# Side-chain replacements in an antibody Fv modelled against ribosomal-protein-alanine N-acetyltransferase

## The starting design

The starting design is a 225-residue antibody Fv directed at ribosomal-protein-alanine N-acetyltransferase. All structures here are predicted, and every binding outcome is computed from them rather than measured.

Target sequence: MIRRCTEEDIPQVAEIENLSFSRPYPAFVFKKYLRARFLVHEEEGKITGYIIGVKMGSKGIIISLAVHPEYRGKGHGKKLIEELVRIMDAGIIELQVRRSNTEALKFYQSVGFERKGILPAYYGDGEDAVVMFMKKG

Starting Fv: VH: QVQLVESGPGRVKPSQTLSLTCTVSGDSVSNPRVDWNWIRQPAGKELEWIGRIDFLGDTSYNPSLKSRVTISVDRSKNEFSLTLNSVTAADTAVYFCGRFSLEQRKMYWGQGTLVTVSS VL: AIQMTQSPSTLSASVGDRVTITCRASQDVDTWLAWYQQKPGKAPKLLIYDASKLESGVPTRFSGSGSGTEFTLTISSLQPDDFASYYCQQDRYTSTFGRGTKVEIK

Predicted complex (target, then binder):
Amino acid sequence: MIRRCTEEDIPQVAEIENLSFSRPYPAFVFKKYLRARFLVHEEEGKITGYIIGVKMGSKGIIISLAVHPEYRGKGHGKKLIEELVRIMDAGIIELQVRRSNTEALKFYQSVGFERKGILPAYYGDGEDAVVMFMKKG
Amino acid sequence: QVQLVESGPGRVKPSQTLSLTCTVSGDSVSNPRVDWNWIRQPAGKELEWIGRIDFLGDTSYNPSLKSRVTISVDRSKNEFSLTLNSVTAADTAVYFCGRFSLEQRKMYWGQGTLVTVSS
Amino acid sequence: AIQMTQSPSTLSASVGDRVTITCRASQDVDTWLAWYQQKPGKAPKLLIYDASKLESGVPTRFSGSGSGTEFTLTISSLQPDDFASYYCQQDRYTSTFGRGTKVEIK
Repeated sequence: MIRRCTEEDIPQVAEIENLSFSRPYPAFVFKKYLRARFLVHEEEGKITGYIIGVKMGSKGIIISLAVHPEYRGKGHGKKLIEELVRIMDAGIIELQVRRSNTEALKFYQSVGFERKGILPAYYGDGEDAVVMFMKKG
Repeated sequence: QVQLVESGPGRVKPSQTLSLTCTVSGDSVSNPRVDWNWIRQPAGKELEWIGRIDFLGDTSYNPSLKSRVTISVDRSKNEFSLTLNSVTAADTAVYFCGRFSLEQRKMYWGQGTLVTVSS
Repeated sequence: AIQMTQSPSTLSASVGDRVTITCRASQDVDTWLAWYQQKPGKAPKLLIYDASKLESGVPTRFSGSGSGTEFTLTISSLQPDDFASYYCQQDRYTSTFGRGTKVEIK
């Protein structure tokens, strides 16, 4: 089941973030995004994944997406993307992925994203970002 | 290649309103991964954070200044602004705008502009 | 609000000395701490961000360490260009600066 994230969900979201990324967002950053399009996937009272999206004019941006390691490969990430795309109603959806994160790149390609370009030294440790996009329609 | 340029009057009379604008190039004031900041420094004194505004228009202010300060955004001009009411000589300082990246966890600063409060 | 206690306020040193400056936060700021160098009449220059990451173009004699509430800036061998004021800044939610440390020639 996909629904909006609440403040009470943040501890489980932060756990997924800590398990998924080398430089995880702290809880106060997630709290800032509660007013954005912040969705969780829930199964039997457990948060299995989350996605955060923001609409900038006609463009949608995926800020972050992660699925709990124990629930990966079950389509939860794809479902989260599909619901976010539906509620943003944007002509183009964009995101950034670390250039070294080949598994995420393959995942986003498998759900319909294409490479658009590179943002040099985008991340705090100096790694480039790959910009990916999906054109809706 | 982000650039921040502060602009506004160099002098403001006591009890009047100080208004400054930060013009942003190389990024958007609507960037959801960035907070836009104002900071000041009186001559020979410590740096003082004034406040910030985010992509949703939410503001946070230094409690010591909160009653007098407003930060706003003009998305059409790609600018953000500072208004400080009822100024005194104590508000004389160099004023900086700043771009804080949540992803990089660092701030990029403008060059600063001196504002003098005097009769 | 989070207070930053920076020490010492003034430090006299010679070229070649190892210099250590500390900041203590009144609350846990994780690694959301930066160090700046400032010379008179100039804007602050970023040295260290995220507690320990060296900014591009900053000499490797500068290093930062710490997390939570205790943070240290170290200059391993002081150079003539390093006589300046140094500030720490936390950025967890709001922002707070230390009062600064002036590094002077002995």

Binder residues are marked HC (heavy chain) or LC (light chain), and unmarked residues belong to the target. Numbering runs sequentially along each chain and follows no antibody convention.

In CDR-H1, HC P32 rests against the strand residues V54, M56, I61 and I63, while HC R33 hydrogen-bonds to Y25, Q96, Y122 and the backbone of I62 and I63. HC D35 and HC D54 form salt bridges with K32, as does HC D58 with R35. CDR-H3 reaches the loops around Y25 and Y122. The light chain covers P26, F28 and V29 with LC W32 and pairs LC D50 with R23.

Each mutant is built on and compared with the incumbent, the best design up to that point.

## HC P32->I

Predicted binding under HC P32->I is severely impaired, and the starting design remains the incumbent. The proline hydrogen-bonds to Y33 through its backbone and fills a hydrophobic patch on the strands. With isoleucine, the complex cannot be modelled reliably, so no new contacts can be assigned. Since isoleucine is also hydrophobic, the proline's shape or its restraint of the loop may be what matters.

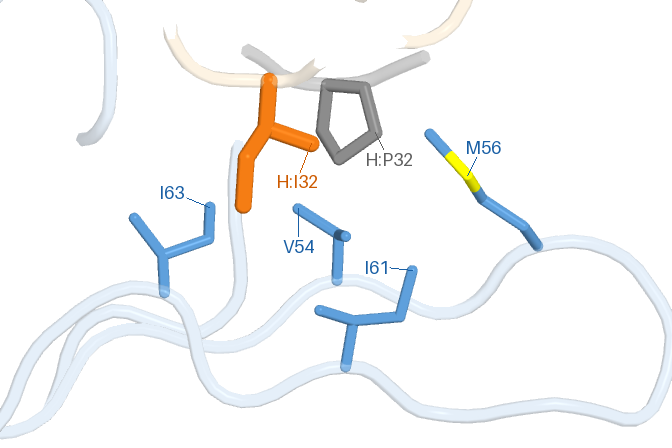
HC P32->I beside V54, M56, I61 and I63, with the old side chain gray, the new one orange and target residues blue. These views use one predicted model apiece and draw its polar contacts as dashes; some don't hold up in repeat predictions, and the text doesn't count them.

## HC D35->T and HC Q104->L

Given HC D35->T and HC Q104->L, the Fv is expected to bind far worse, and neither is kept. The aspartate pairs with K32, and the glutamine hydrogen-bonds to the backbone of A121 and Y122. Threonine lacks the charge and leucine the amide that these contacts use. However, the mutant has no dependable modelled position, and the loss cannot be assigned to either replacement.

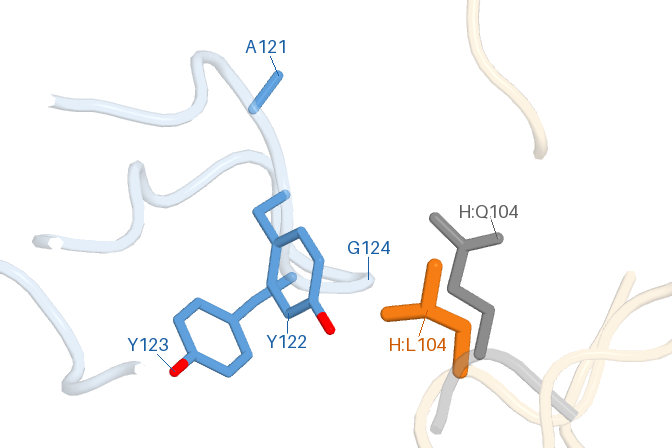
HC Q104->L shown with A121, Y122, Y123 and G124.

## LC R92->Y

The LC R92->Y mutant's predicted engagement with the target intensifies, and it becomes the incumbent. In CDR-L3, the arginine contacts only F28, whereas the tyrosine lies against both P26 and F28. An aromatic ring probably suits these nonpolar rings better than a flexible, charged chain does. The gain comes although HC R33 loses its hydrogen bond to Y25 and HC L102 loosens from K32.

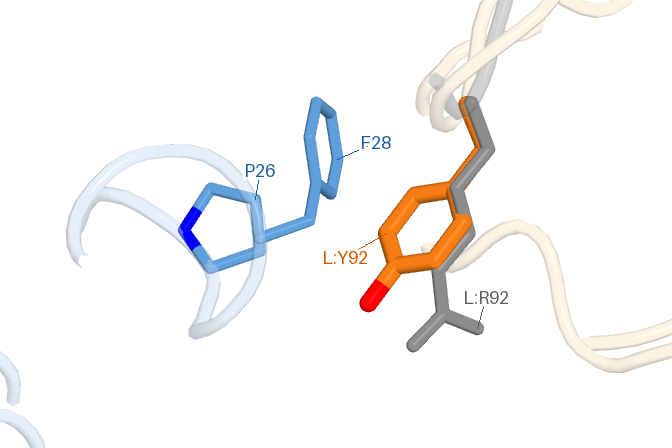
LC R92->Y shown with P26 and F28.

## HC L56->F and HC E103->V

Modelled binding improves under HC L56->F and HC E103->V, and both are carried forward. In CDR-H2, the leucine touches only R35, while the larger phenylalanine spreads across K32, Y33, R35 and A36. Its neighbor HC F55 shifts from Y33 to M56. In CDR-H3, the glutamate contacts Y122 and hydrogen-bonds to Y25; valine gives up that bond but sits against both Y122 and Y123. Broader nonpolar contact at either site could explain the gain.

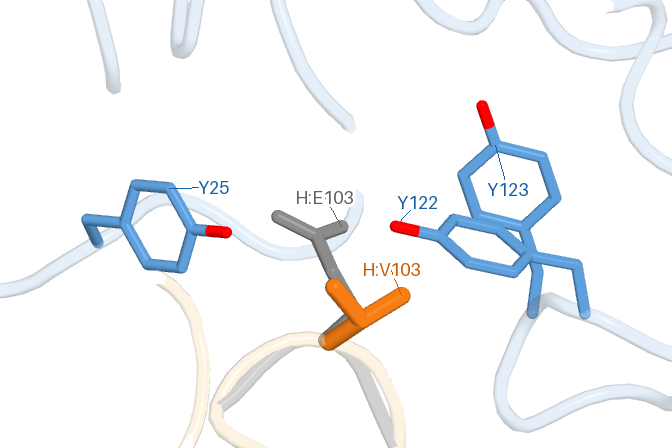
HC E103->V shown with Y25, Y122 and Y123.

## HC L102->I and HC Q104->L

With HC L102->I and HC Q104->L, the Fv is predicted to bind worse, so the incumbent stands. HC L102 only grazes Y25, K32 and Y33, and isoleucine settles against Y25. In the incumbent, HC Q104 hydrogen-bonds to R23, A121 and Y122 and lies along Y122 to G124, whereas leucine retains only a contact with Y123. The lost hydrogen bonds are a plausible cause, though HC Q104->L is not tested alone.

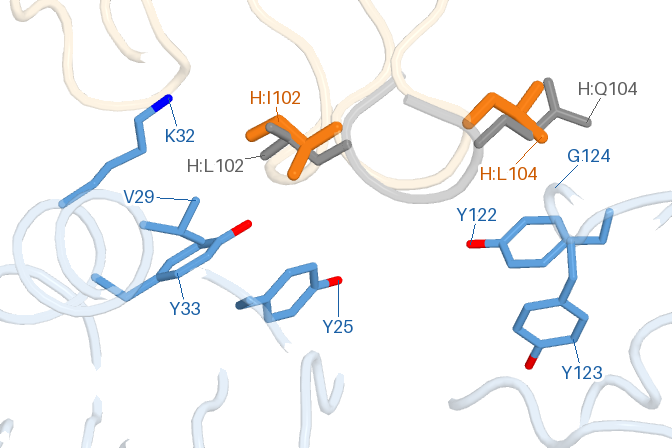
HC Q104->L and HC L102->I shown with Y25, V29, K32, Y33, Y122, Y123 and G124.

## HC F55->V and LC Y93->G

Computed engagement strengthens in the mutant carrying HC F55->V and LC Y93->G, which becomes the incumbent. Both replacements remove contacts: the phenylalanine lies against V54 and M56 and the tyrosine against F28, while valine has no persistent partner and glycine scarcely reaches F28. Meanwhile, HC F56 gains a contact with V54 and a backbone hydrogen bond to R35, and HC L102 returns to K32. Removing bulk may let other residues seat better, but neither replacement can be credited alone.

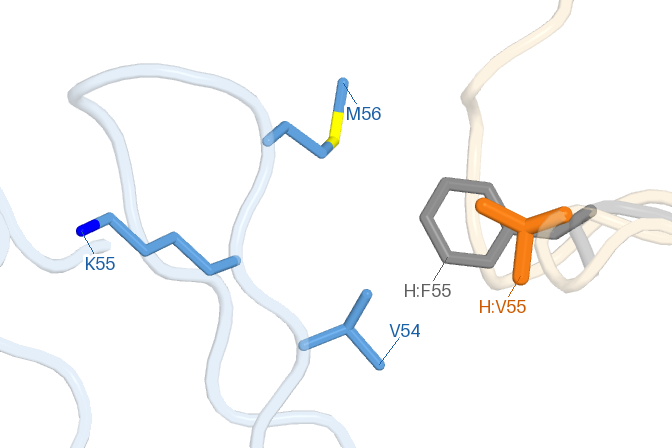
HC F55->V shown with V54, K55 and M56.

## HC P32->D

Predicted binding is greatly weakened under HC P32->D, which is discarded. Aspartate keeps the backbone hydrogen bond to Y33 and still touches V54 and I63, but loses M56 and I61. As with isoleucine, the proline's ring is gone, and placing a carboxylate on a hydrophobic surface probably adds a further cost.

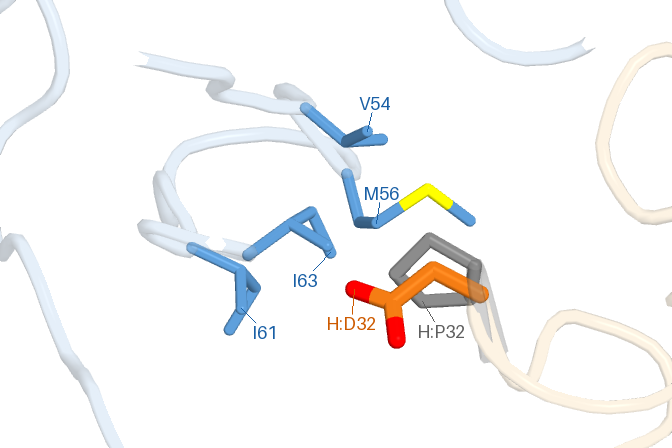
HC P32->D shown with V54, M56, I61 and I63.

## LC Y92->E

If given LC Y92->E, the Fv is expected to bind worse, and the tyrosine stays. Glutamate touches F28 but loses P26, just like the original arginine. That both charges fare worse than tyrosine suggests the site responds to ring coverage more than to the sign of a charge.

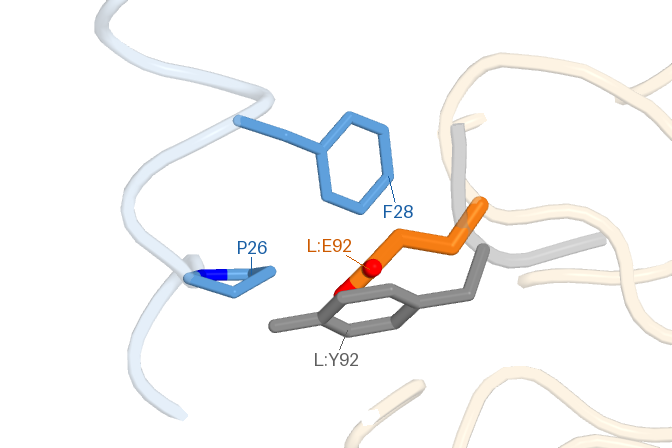
LC Y92->E shown with P26 and F28.

## LC Y92->R and LC G93->Y

Modelled engagement fades with LC Y92->R and LC G93->Y, so the incumbent is unchanged. The pair restores the starting light chain. Arginine again reaches F28 without P26, and the restored LC Y93 finds no lasting partner, although HC D58 adds a contact with R35. The result agrees with the earlier preference for LC Y92 and does not isolate LC position 93.

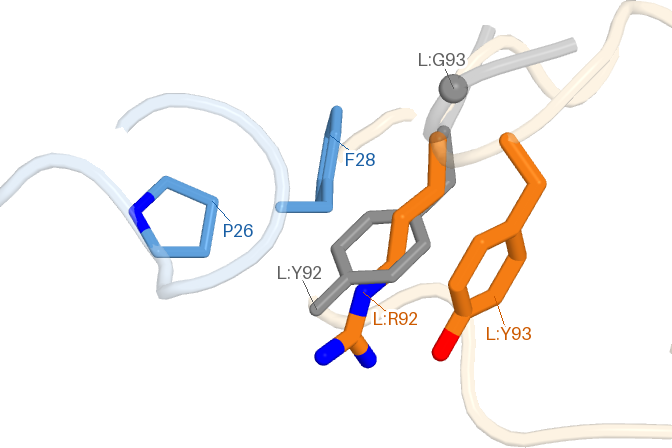
LC Y92->R and LC G93->Y shown with P26 and F28.

## HC D54->E and HC L102->W

Binding under HC D54->E and HC L102->W is predicted to be impaired, and neither is retained. Glutamate keeps the salt bridge and also lies against K32. Tryptophan extends the leucine's contact with K32 to Y25, V29 and Y33. However, HC F56 loses K32, and the positive HC R52 comes close to that lysine. Crowding and repulsion around K32 may outweigh the added contacts.

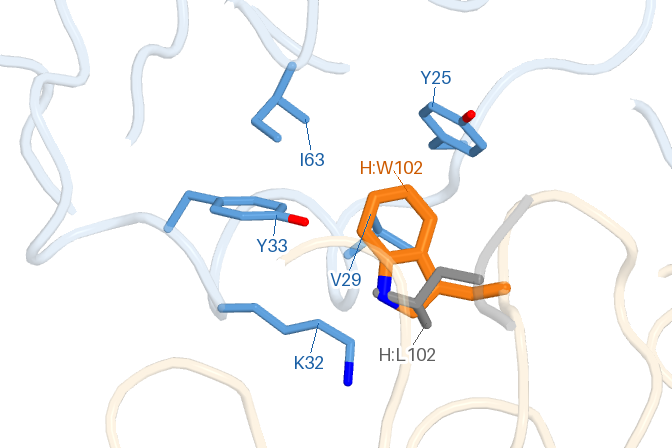
HC L102->W shown with Y25, V29, K32, Y33 and I63.

## HC R105->K and LC Y92->F

An Fv with HC R105->K and LC Y92->F is expected to bind about as well as the incumbent, which stays. Lysine loses the arginine's hydrogen bond to the P24 backbone and keeps a positive charge near R23. Phenylalanine covers P26 and F28 as tyrosine does. Unless the two effects cancel, both the tyrosine hydroxyl and the bond to P24 appear dispensable.

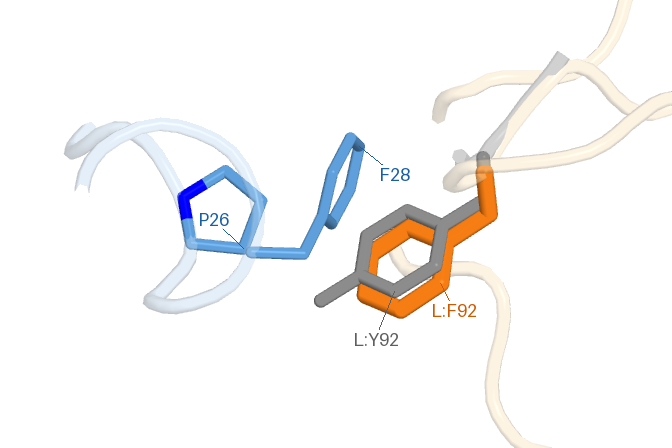
LC Y92->F shown with P26 and F28.

## HC P32->V and HC D54->S

Predicted engagement falls sharply with HC P32->V and HC D54->S, and the mutant is set aside. Valine keeps the bond to Y33 and contacts V54 and I63 but, like aspartate, misses M56 and I61. Serine cannot form the salt bridge and only brushes K32, which HC F56 also loses. Given the other HC P32 mutants, losing the proline could suffice, leaving the serine's share unknown.

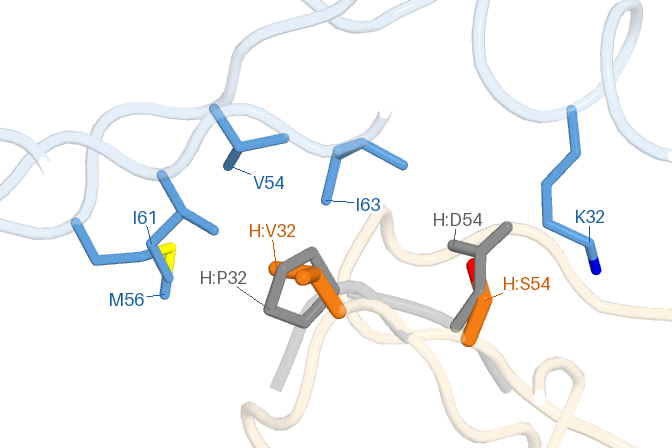
HC P32->V and HC D54->S shown with K32, V54, M56, I61 and I63.

## LC K53->T and LC G93->E

Computed binding is essentially preserved under LC K53->T and LC G93->E, and the incumbent stands. In CDR-L2, threonine removes a positive charge near R23 and lightly touches G124. Glutamate contacts F28 more fully than glycine does. Both changes look helpful, and the contacts do not explain the lack of a gain.

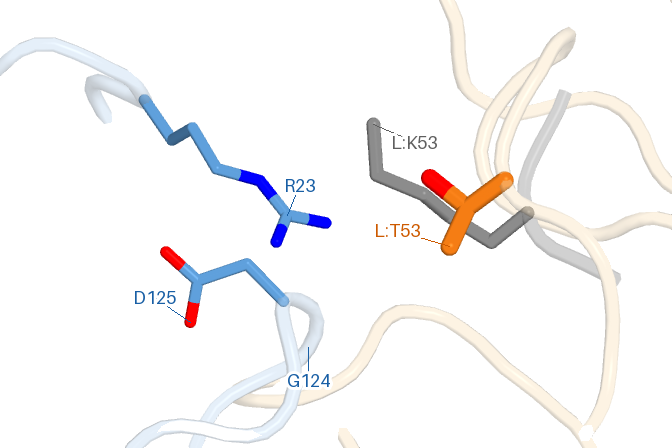
LC K53->T shown with R23, G124 and D125.

## LC D50->E

Given LC D50->E, the Fv is predicted to bind much as before, so the aspartate stays. The longer acid keeps the salt bridge to R23. Nearby, HC V103 gains a backbone hydrogen bond to R23, and HC R105 moves against R23 while losing its bond to P24. HC Q104 also loses side-chain packing with Y122. These exchanges appear to balance.

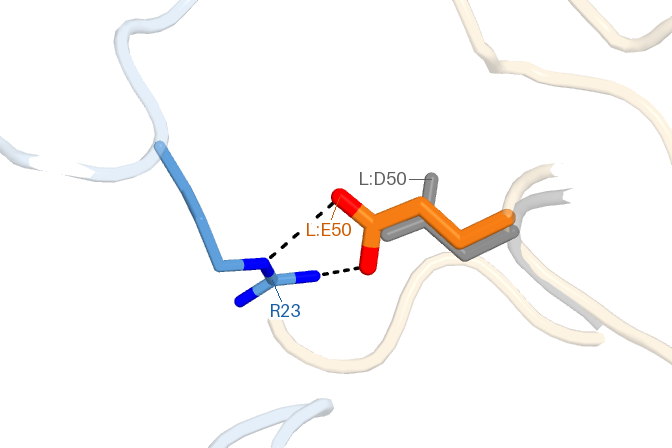
LC D50->E shown with R23.

## LC G93->M

The LC G93->M mutant's modelled engagement remains about steady, and it is not adopted. Methionine rests against F28, which glycine hardly reaches, and HC D58 adds a contact with R35. However, K32 loses its salt bridge with HC D54 and its contact with HC L102. As with glutamate here, closer contact with F28 brings no net gain.

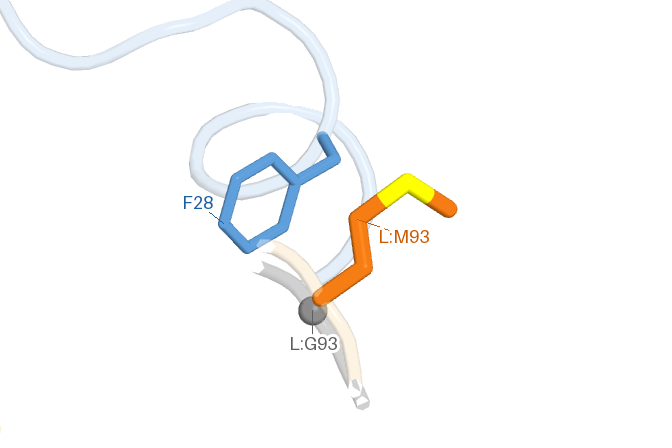
LC G93->M shown with F28.

## The final design

The best design overall carries HC F55->V, HC L56->F, HC E103->V, LC R92->Y and LC Y93->G. It is predicted to bind far better than the starting Fv, and its interface is modelled with confidence.

Final Fv: VH: QVQLVESGPGRVKPSQTLSLTCTVSGDSVSNPRVDWNWIRQPAGKELEWIGRIDVFGDTSYNPSLKSRVTISVDRSKNEFSLTLNSVTAADTAVYFCGRFSLVQRKMYWGQGTLVTVSS VL: AIQMTQSPSTLSASVGDRVTITCRASQDVDTWLAWYQQKPGKAPKLLIYDASKLESGVPTRFSGSGSGTEFTLTISSLQPDDFASYYCQQDYGTSTFGRGTKVEIK

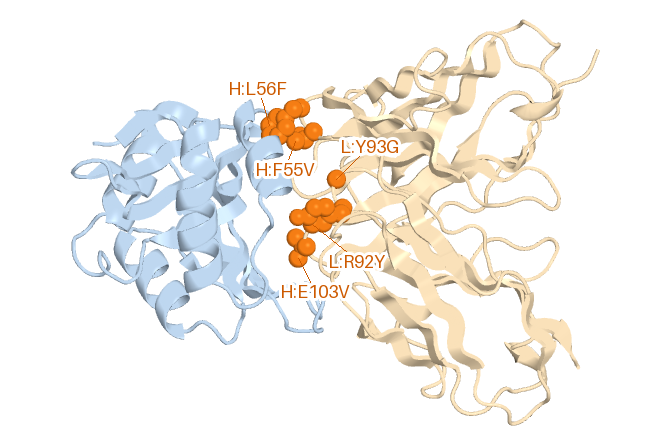
The final complex, with the target pale blue, the binder pale orange and side chains that differ from the start as orange spheres.

## What the predictions favor against this target

The predictions favor proline at HC 32, against V54, M56, I61 and I63; every mutant lacking it fares far worse. They also favor an aromatic ring at LC 92, over P26 and F28, where either charge does worse. Phenylalanine at HC 56 with valine at HC 103 is favored as a pair, as is valine at HC 55 with glycine at LC 93.

The modelled polar framework consists of acids at HC 35, HC 54, HC 58 and LC 50 facing K32, R35 and R23, with HC Q104 bonding to the backbone of A121 and Y122. Of these, only LC 50 is varied alone, and either acid serves there. HC R33, LC W32 and LC Y49 also hold contacts in the final design but are untested.

On the evidence of paired replacements, the predictions discourage leucine at HC 104 and added bulk around K32. Extra contact with F28 from LC 93 offers no predicted benefit, so added contact is best judged by what it does to the rest of the interface.